Fitting a nanobody to the strands and loops of a DUF5655 domain

A protein surface that mixes charged, hydroxyl-bearing and nonpolar side chains poses a chemical problem. Covering its nonpolar patches also strips water from the polar groups beside them, and a binder must offer those groups new partners. The strands and loops of our target, a DUF5655 domain-containing protein from Micrococcales, form such a surface. Every structure and binding outcome discussed here is a computational prediction, not a measurement.

The target sequence, which may be one domain of the protein, is: MVQATWDEFTAGFDERDLALIGAFRAAATALPDVTEHVHRTEVQYKVVRVFTSAYVKSHWLEVAVDLLREVEHPLLKQAFPTTKRVITHRFTLASPDQVSEIAELMREARDTVGPGTR

The starting binder, a 124-residue nanobody, is: QVQLVESGGGLVQAGDSLTLSCAASGRTDDINAIGWFRQHPGKEREFVASIRWILGTTYYADSVKGRFTISRDDVKNMVYLQMNSLKPEDTAVYYCAASDGHGYSTDESYYDYWGQGTQVTVSS

Here is the predicted structure of the unmutated complex.
Amino acid sequence: MVQATWDEFTAGFDERDLALIGAFRAAATALPDVTEHVHRTEVQYKVVRVFTSAYVKSHWLEVAVDLLREVEHPLLKQAFPTTKRVITHRFTLASPDQVSEIAELMREARDTVGPGTR
Amino acid sequence: QVQLVESGGGLVQAGDSLTLSCAASGRTDDINAIGWFRQHPGKEREFVASIRWILGTTYYADSVKGRFTISRDDVKNMVYLQMNSLKPEDTAVYYCAASDGHGYSTDESYYDYWGQGTQVTVSS
């Protein structure tokens, strides 16, 4: 498997972009037993399977959080099924501080989706 | 975790059709998307086509649009690549690849699971 480096992923990021993605990275890496997978276009976090990921688009942080239920949230832009059980929720964040508003959902994603199916 | 096995490659003549198959096994319920890449002699792998498993959305490289069709059989955990109007420049090793990521990508690094490849040779 070929993965990108963090520098390749963040190439062209300005200070705002770096603060946004850095806040997400800090929240994701604080979760237990996660592995960081960096791609040129996004960063992903897995236990067994991916449960959250993020990228920056037009200086906004786009975060995907996988849950086994559909939730409502002020920052939620859309939700859609990715597997028979998993619903991906996409959030658009305008500031690093907003990562804390979805952090509990990220932890739920890690605990319920990250282990994968059996 | 996920094993992918391609089949259906072979030697054909320009203008012919060929169908490639990809059998997925293992933790297939964790996979969001399956696609096809190909590698020409001496070159890097390039994206061919992909399909999102649940949504059914398909994507194609410009070079194959209108000639190739990707499809799936979710009962059999199979993905197919129907290749029509084949050209000598379609000659390559074709790889099936799978991703548990949230979106679509033509970047091979996005795909964590790969088959061993099947050769397609199109003679003029």
């Amino acid at each position: 498997m070929v993965q990108a480096t963090w520098d390749e992923f963040t190439a062209g990021f300005d200070e705002r972009d770096l603060a946004l993605i850095g806040a997400f990275r800090a929240a994701a890496t604080a979760l237990p037993d996660v592995t960081e997978h960096v791609h040129r276009t996004e960063v992903q976090y897995k236990v067994v399977r991916v449960f959250t990921s993020a990228y920056v688009k037009s200086h906004w942080l786009e975060v995907a959080v996988d849950l086994l239920r559909e939730v409502e949230h002020p920052l939620l832009k859309q939700a859609f099924p990715t597997t028979k059980r998993v619903i991906t929720h996409r959030f658009t964040l305008a500031s690093p501080d907003q990562v804390s508003e979805i952090a509990e959902l990220m932890r739920e994603a890690r605990d319920t989706v990250g282990p994968g199916t059996r | 975790q996920v094993q992918l096995v391609e089949s259906g490659g072979g030697l054909v003549q320009a203008g012919d059709s060929l169908t490639l198959s990809c059998a997925a096994s293992g933790r297939t319920d964790d996979i969001n998307a399956i696609g096809w890449f190909r590698q020409h002699p001496g070159k890097e792998r390039e994206f061919v086509a992909s399909i999102r498993w649940i949504l059914g959305t398909t994507y194609y490289a410009d070079s194959v649009k209108g000639r190739f069709t990707i499809s799936r059989d979710d009962v059999k955990n199979m993905v197919y690549l129907q290749m029509n109007s084949l050209k000598p420049e379609d000659t390559a090793v074709y790889y099936c690849a799978a991703s548990d990521g949230h979106g679509y990508s033509t970047d091979e690094s996005y795909y964590d699971y790969w088959g061993q490849g099947t050769q397609v040779t199109v003679s003029s």

Numbering is sequential along each chain and follows no antibody scheme. Residues belong to the binder, whose binding loops are CDR1, CDR2 and CDR3, unless assigned to the target. Each trial alters the baseline, the best design so far, and is compared with it.

Under H102→I/D107→Y, the first trial, predicted binding is far worse. In the baseline, H102 of CDR3 lies against the target's T52, S53, A64 and D66 and hydrogen-bonds to S53 and D66, while D107 only grazes target R40. Isoleucine cannot make those bonds, but the variant has no reliable placement on the target, and the two changes cannot be separated here.

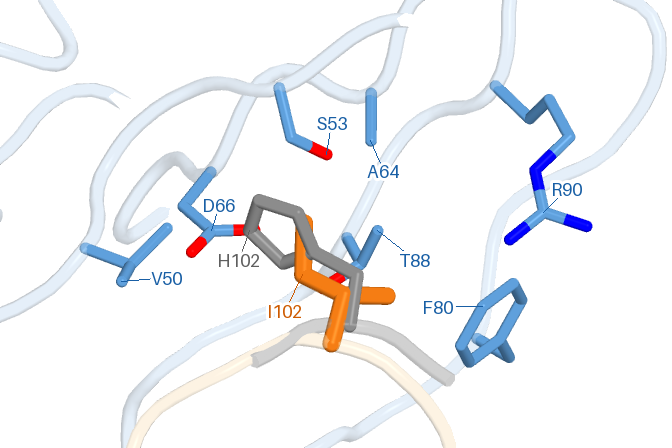
H102→I laid onto the baseline's pose near target S53, A64 and D66, with the old side chain gray, the new one orange and target residues blue. Each close-up shows one of several predicted models, with close polar atoms joined by dashes; a bond that most other predictions lack is treated as absent in the text.

In trial 2, modelling of D100→S/Y111→L places it below the baseline. D100 in CDR3 forms a salt bridge with target K46 and a hydrogen bond to the backbone of target V50. Serine makes only a backbone hydrogen bond to target R49, and L111 loses the tyrosine's faint contact with target M1. The missing charge may matter, although neither change is isolated. A new salt bridge from D30 to target R49 does not make up the loss.

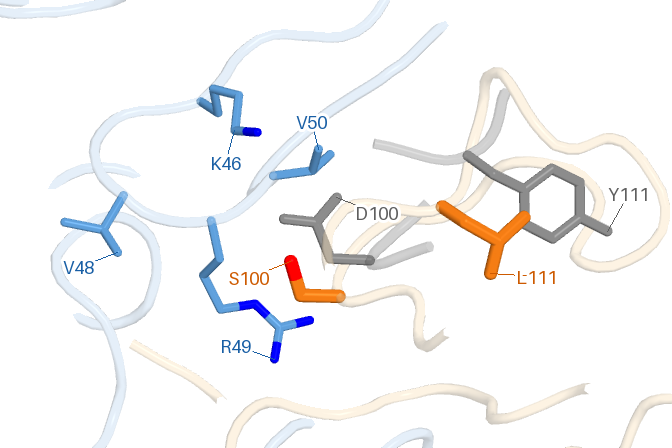
D100→S/Y111→L, with target K46, V48, R49 and V50.

The binder of trial 3, carrying D29→S/I54→L, is predicted to bind far less well than the baseline. D29 in CDR1 touches target T117, and I54 in CDR2 rests along the target's P81 to K84. Leucine matches isoleucine in size but branches farther from the backbone, which could spoil that fit. With no dependable model of the complex, the lost acid remains a suspect too.

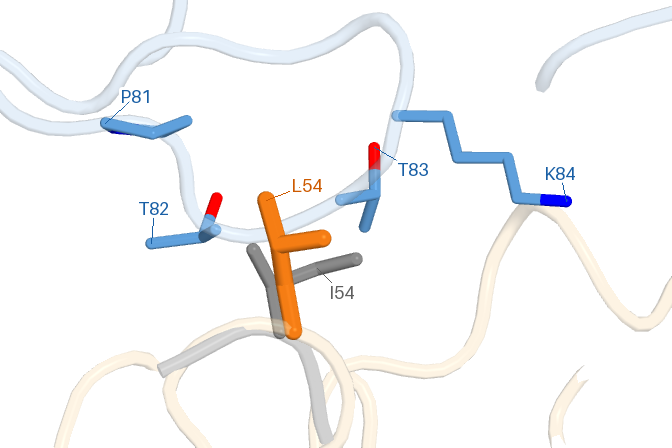
I54→L beside target P81, T82, T83 and K84.

In trial 4, the predicted effect of H102→Y/Y111→W is strongly detrimental. Both changes enlarge an aromatic ring, one against the target's strands and one at the fringe near target M1. Tyrosine may be unable to reproduce histidine's hydrogen bonds, but the binder's position is too uncertain to tell.

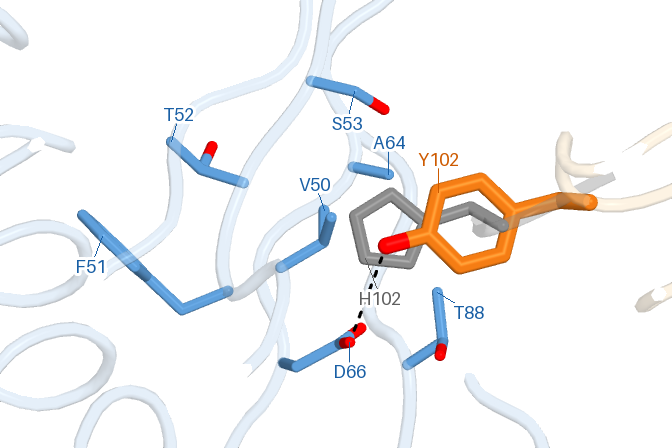
H102→Y among target V50, T52, S53, A64 and D66.

Under H102→I alone, in trial 5, predicted binding is worse. Isoleucine contacts the target's V50, F51, T52, A64, D66 and T88, but the hydrogen bonds to S53 and D66 disappear. Covering an acid without giving it a partner probably costs more than the nonpolar contact returns. The larger loss in trial 1 suggests that D107→Y adds harm of its own there.

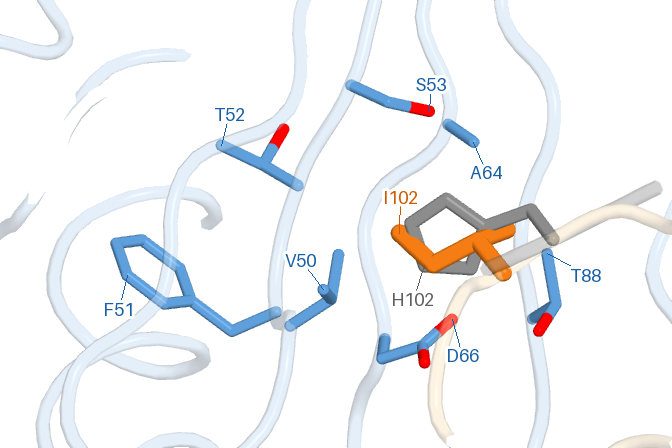
H102→I among target V50, F51, S53, D66 and T88.

In trial 6, modelling of D30→E places it far below the baseline. D30 in CDR1 sits against the target's R49 and G116 and hydrogen-bonds to its T117, backbone included. Glutamate keeps the charge but reaches one carbon farther, and no trustworthy complex emerges. Charge alone appears insufficient.

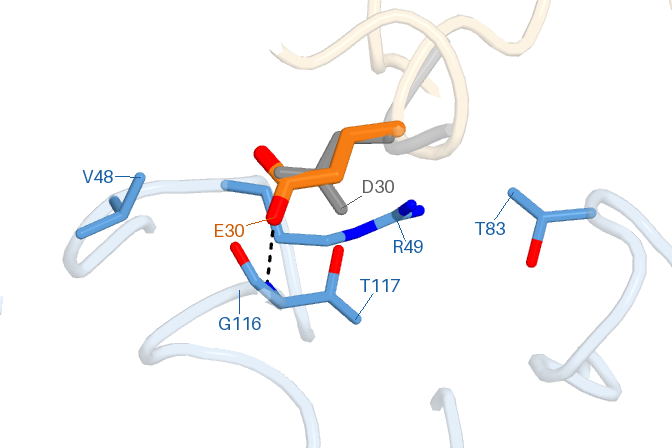
D30→E near target R49, G116 and T117.

The binder of trial 7, carrying D30→Q, is expected to fall far short of the baseline. Glutamine can hydrogen-bond, but it is neutral and longer than aspartate, so it may miss the geometry that target T117 requires. The model cannot place this variant with any assurance.

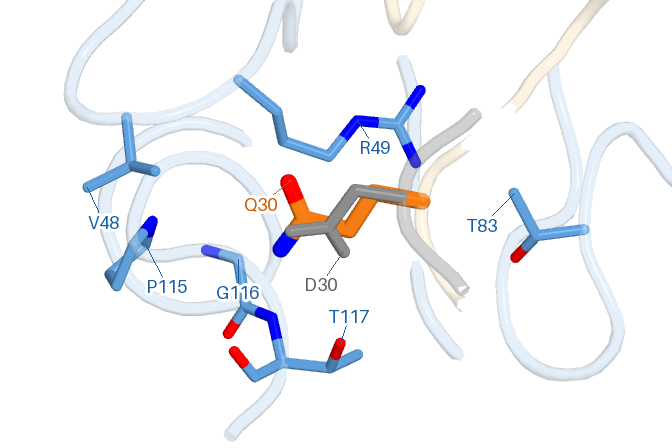
D30→Q laid onto the baseline's pose near target R49, G116 and T117.

In trial 8, the predicted effect of I54→V/Y110→R is detrimental. The shorter valine keeps the target's P81, T82 and T83 but no longer reaches K84. In CDR3, where Y110 simply rests on target E42, arginine adds a salt bridge to it and a hydrogen bond to target T41. Meanwhile D30 loses touch with target G116, and D100 its close fit to target V50. New polar bonds need not improve the interface as a whole.

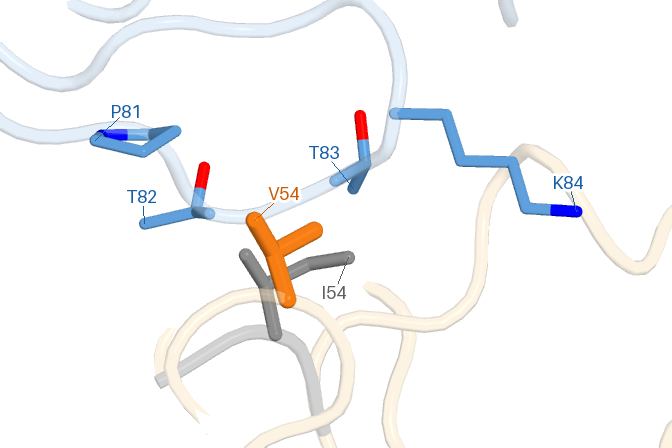
I54→V beside target P81, T82, T83 and K84.

Under D30→G/I31→V, in trial 9, predicted binding is far worse. Glycine removes the side chain that faces target R49 and T117, and valine trims a residue that only brushes target T82 and T83. No reliable complex is found. The earlier trials make the loss of D30 the likelier cause, without clearing I31→V.

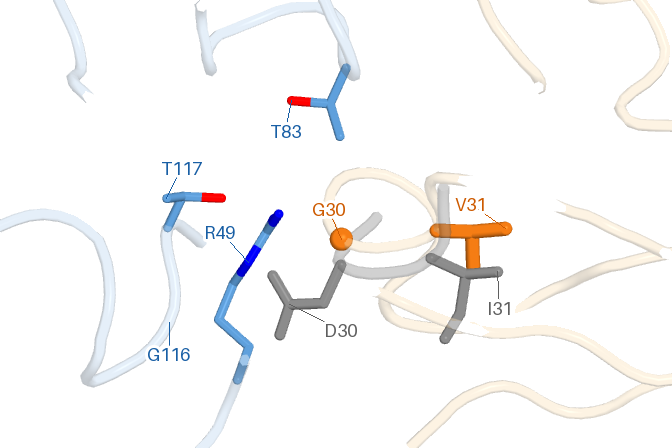
D30→G/I31→V near target R49, T83, G116 and T117.

In trial 10, modelling of D30→N places it far below the baseline. Asparagine nearly preserves aspartate's shape, but replaces a charged hydrogen-bond acceptor with a neutral donor group, and the binder's placement again becomes uncertain. Together with the glutamate result, this suggests that the site between target R49 and T117 needs both short reach and negative charge.

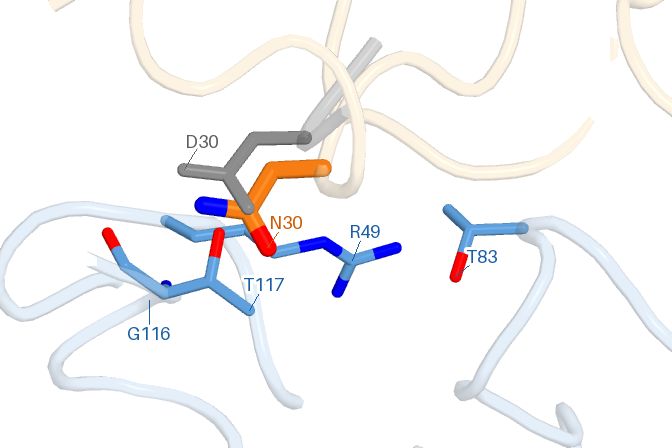
D30→N near target R49, G116 and T117.

The binder of trial 11, carrying L55→F/D107→E, is predicted to perform far worse than the baseline. L55 in CDR2 makes nonpolar contact with target F80 and P81, while D107 is peripheral. A rigid ring might crowd the leucine's site, but without a credible complex the contacts cannot explain the loss.

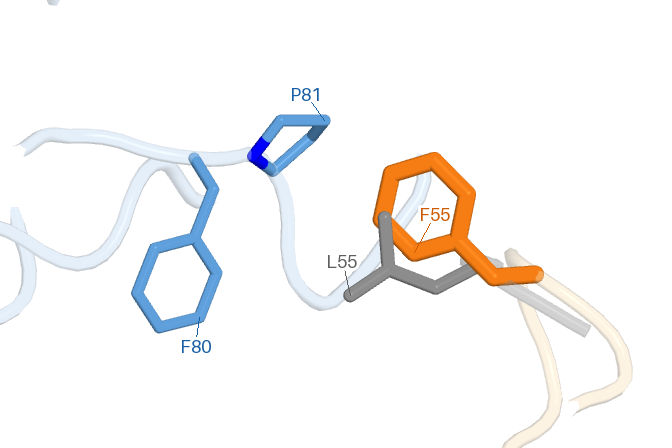
L55→F beside target F80 and P81.

In trial 12, the predicted effect of Y110→R/D112→A is strongly detrimental. Alanine removes the CDR3 salt bridge from D112 to target K46, and the binder finds no dependable position. Since R110 is accommodated beside target E42 in trial 8, suspicion falls on the missing acid, though D112→A is not tested alone.

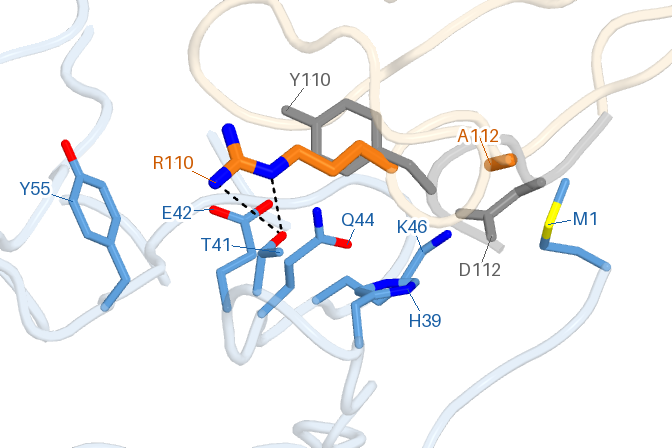
Y110→R/D112→A with target H39, T41, E42 and K46.

Under N32→S/S109→Y, in trial 13, predicted binding is better. Residue 32 in CDR1 keeps its contact with target T82 using a smaller side chain. In CDR3, S109 makes a backbone hydrogen bond to target H39, whereas tyrosine lies against target M1 and V2, and Y110 gains a hydrogen bond to target E42. The ring plausibly helps by covering nonpolar surface beyond serine's reach, but either change may contribute. Both enter the baseline.

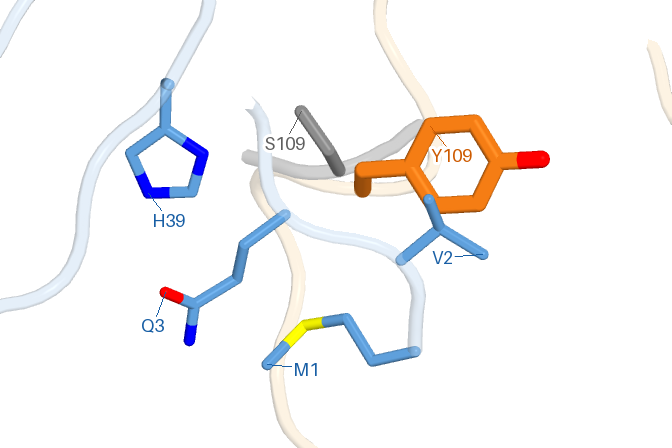
S109→Y with target M1, V2, Q3 and H39.

In trial 14, modelling of S32→E/Y109→L places it far below the baseline. Leucine retains the contacts with target M1 and V2. Glutamate gains a salt bridge to target R49 but also approaches target D66, while D30 loses its contact with R49. Repulsion from that target acid and competition for the arginine are plausible causes, although losing the tyrosine may also count.

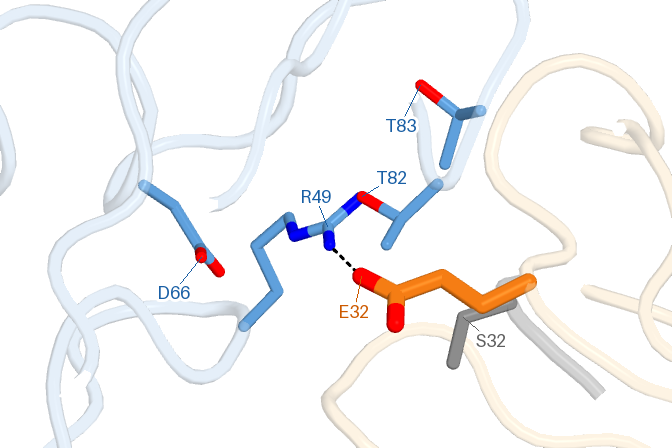
S32→E with target R49, D66, T82 and T83.

The binder of trial 15, carrying R27→T, is predicted to outperform the baseline. R27 in CDR1 only skims the target's V48 and P115 to T117, whereas threonine settles against T117. A compact, neutral side chain may fit better than a long, positive one beside a target region containing R49 and R118. The change is carried forward.

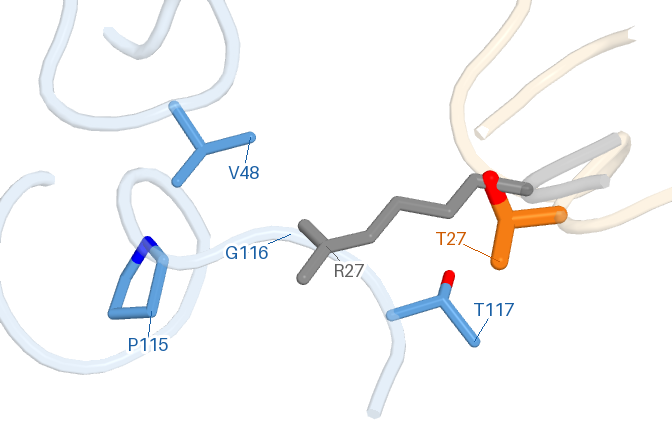
R27→T near target V48, P115, G116 and T117.

In trial 16, the predicted effect of S32→A/Y104→S is favorable. Alanine still touches target T82, and residue 104 in CDR3 makes no lasting target contact before or after. H102 gains contact with target V50, yet D100 loses its salt bridge to target K46, and D30 loses its contact with target G116 and a backbone hydrogen bond to target R49. The contacts do not readily explain the gain. Both changes join the baseline.

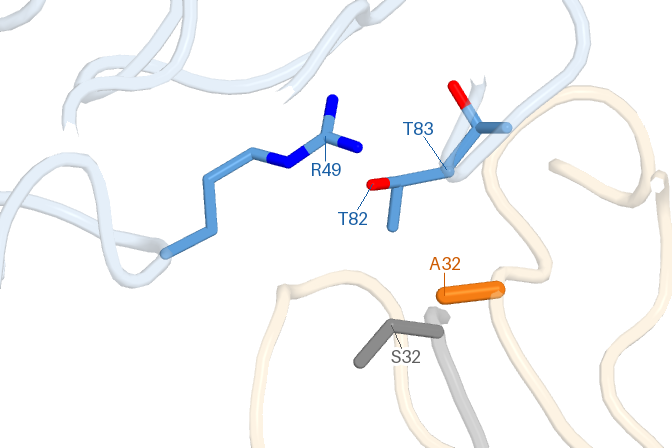
S32→A near target R49, T82 and T83.

Under H102→Y alone, in trial 17, predicted binding is far worse. Tyrosine keeps the target's A64 and T88 and reaches its F80 and T82, but leaves V50 and T52 and forfeits the hydrogen bonds to S53 and D66. Y109 also loses target M1. As with isoleucine, contact elsewhere apparently cannot replace histidine's polar bonds.

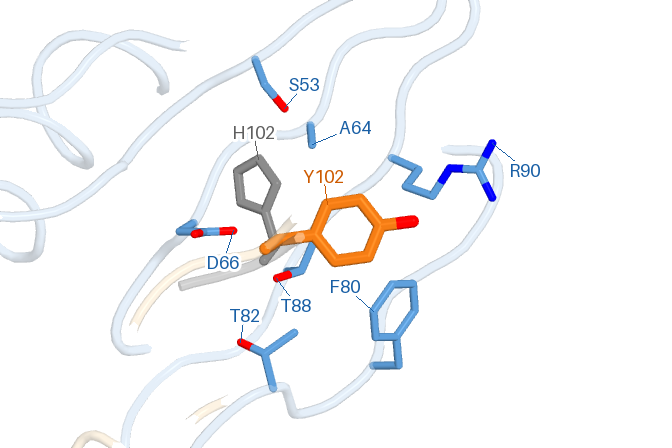
H102→Y with target S53, A64, D66, F80 and T88.

The best design is therefore that of trial 16, which carries R27→T/N32→A/Y104→S/S109→Y. Its interface is modelled with confidence, and its predicted binding is far better than that of the starting binder.

Its sequence is: QVQLVESGGGLVQAGDSLTLSCAASGTTDDIAAIGWFRQHPGKEREFVASIRWILGTTYYADSVKGRFTISRDDVKNMVYLQMNSLKPEDTAVYYCAASDGHGSSTDEYYYDYWGQGTQVTVSS

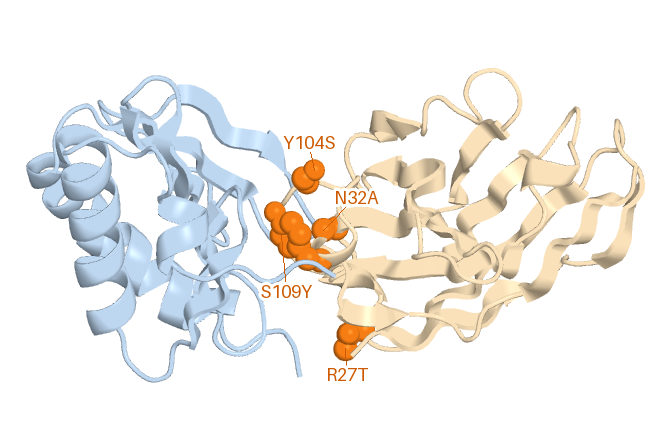
The final complex, with the target pale blue, the binder pale orange and side chains that differ from the start as orange spheres.

For this target, the predictions most clearly favor two precisely fitted polar residues. One is H102, which lies on the target's strands and hydrogen-bonds to its S53 and D66. The other is D30, which in the final model forms a salt bridge with target R49 and a hydrogen bond with target T117. Around them, D112 pairs with target K46, D29 pairs with target K84, and D100 holds target R49 through a backbone hydrogen bond. I54 and L55 supply branched nonpolar side chains against the target loop at P81. These supporting residues seem worth keeping, though they are only tested in paired changes.

At the edges, the predictions favor compact threonine at 27 and, less certainly, a small neutral residue at 32 and tyrosine at 109, which in the final model touches the target's M1 and H39 and hydrogen-bonds to its E42. They disfavor lengthening or neutralizing D30, trading H102 for a nonpolar or larger side chain, and probably placing an acid at 32 near target D66. A new salt bridge is worth having only if the rest of the interface can accommodate it.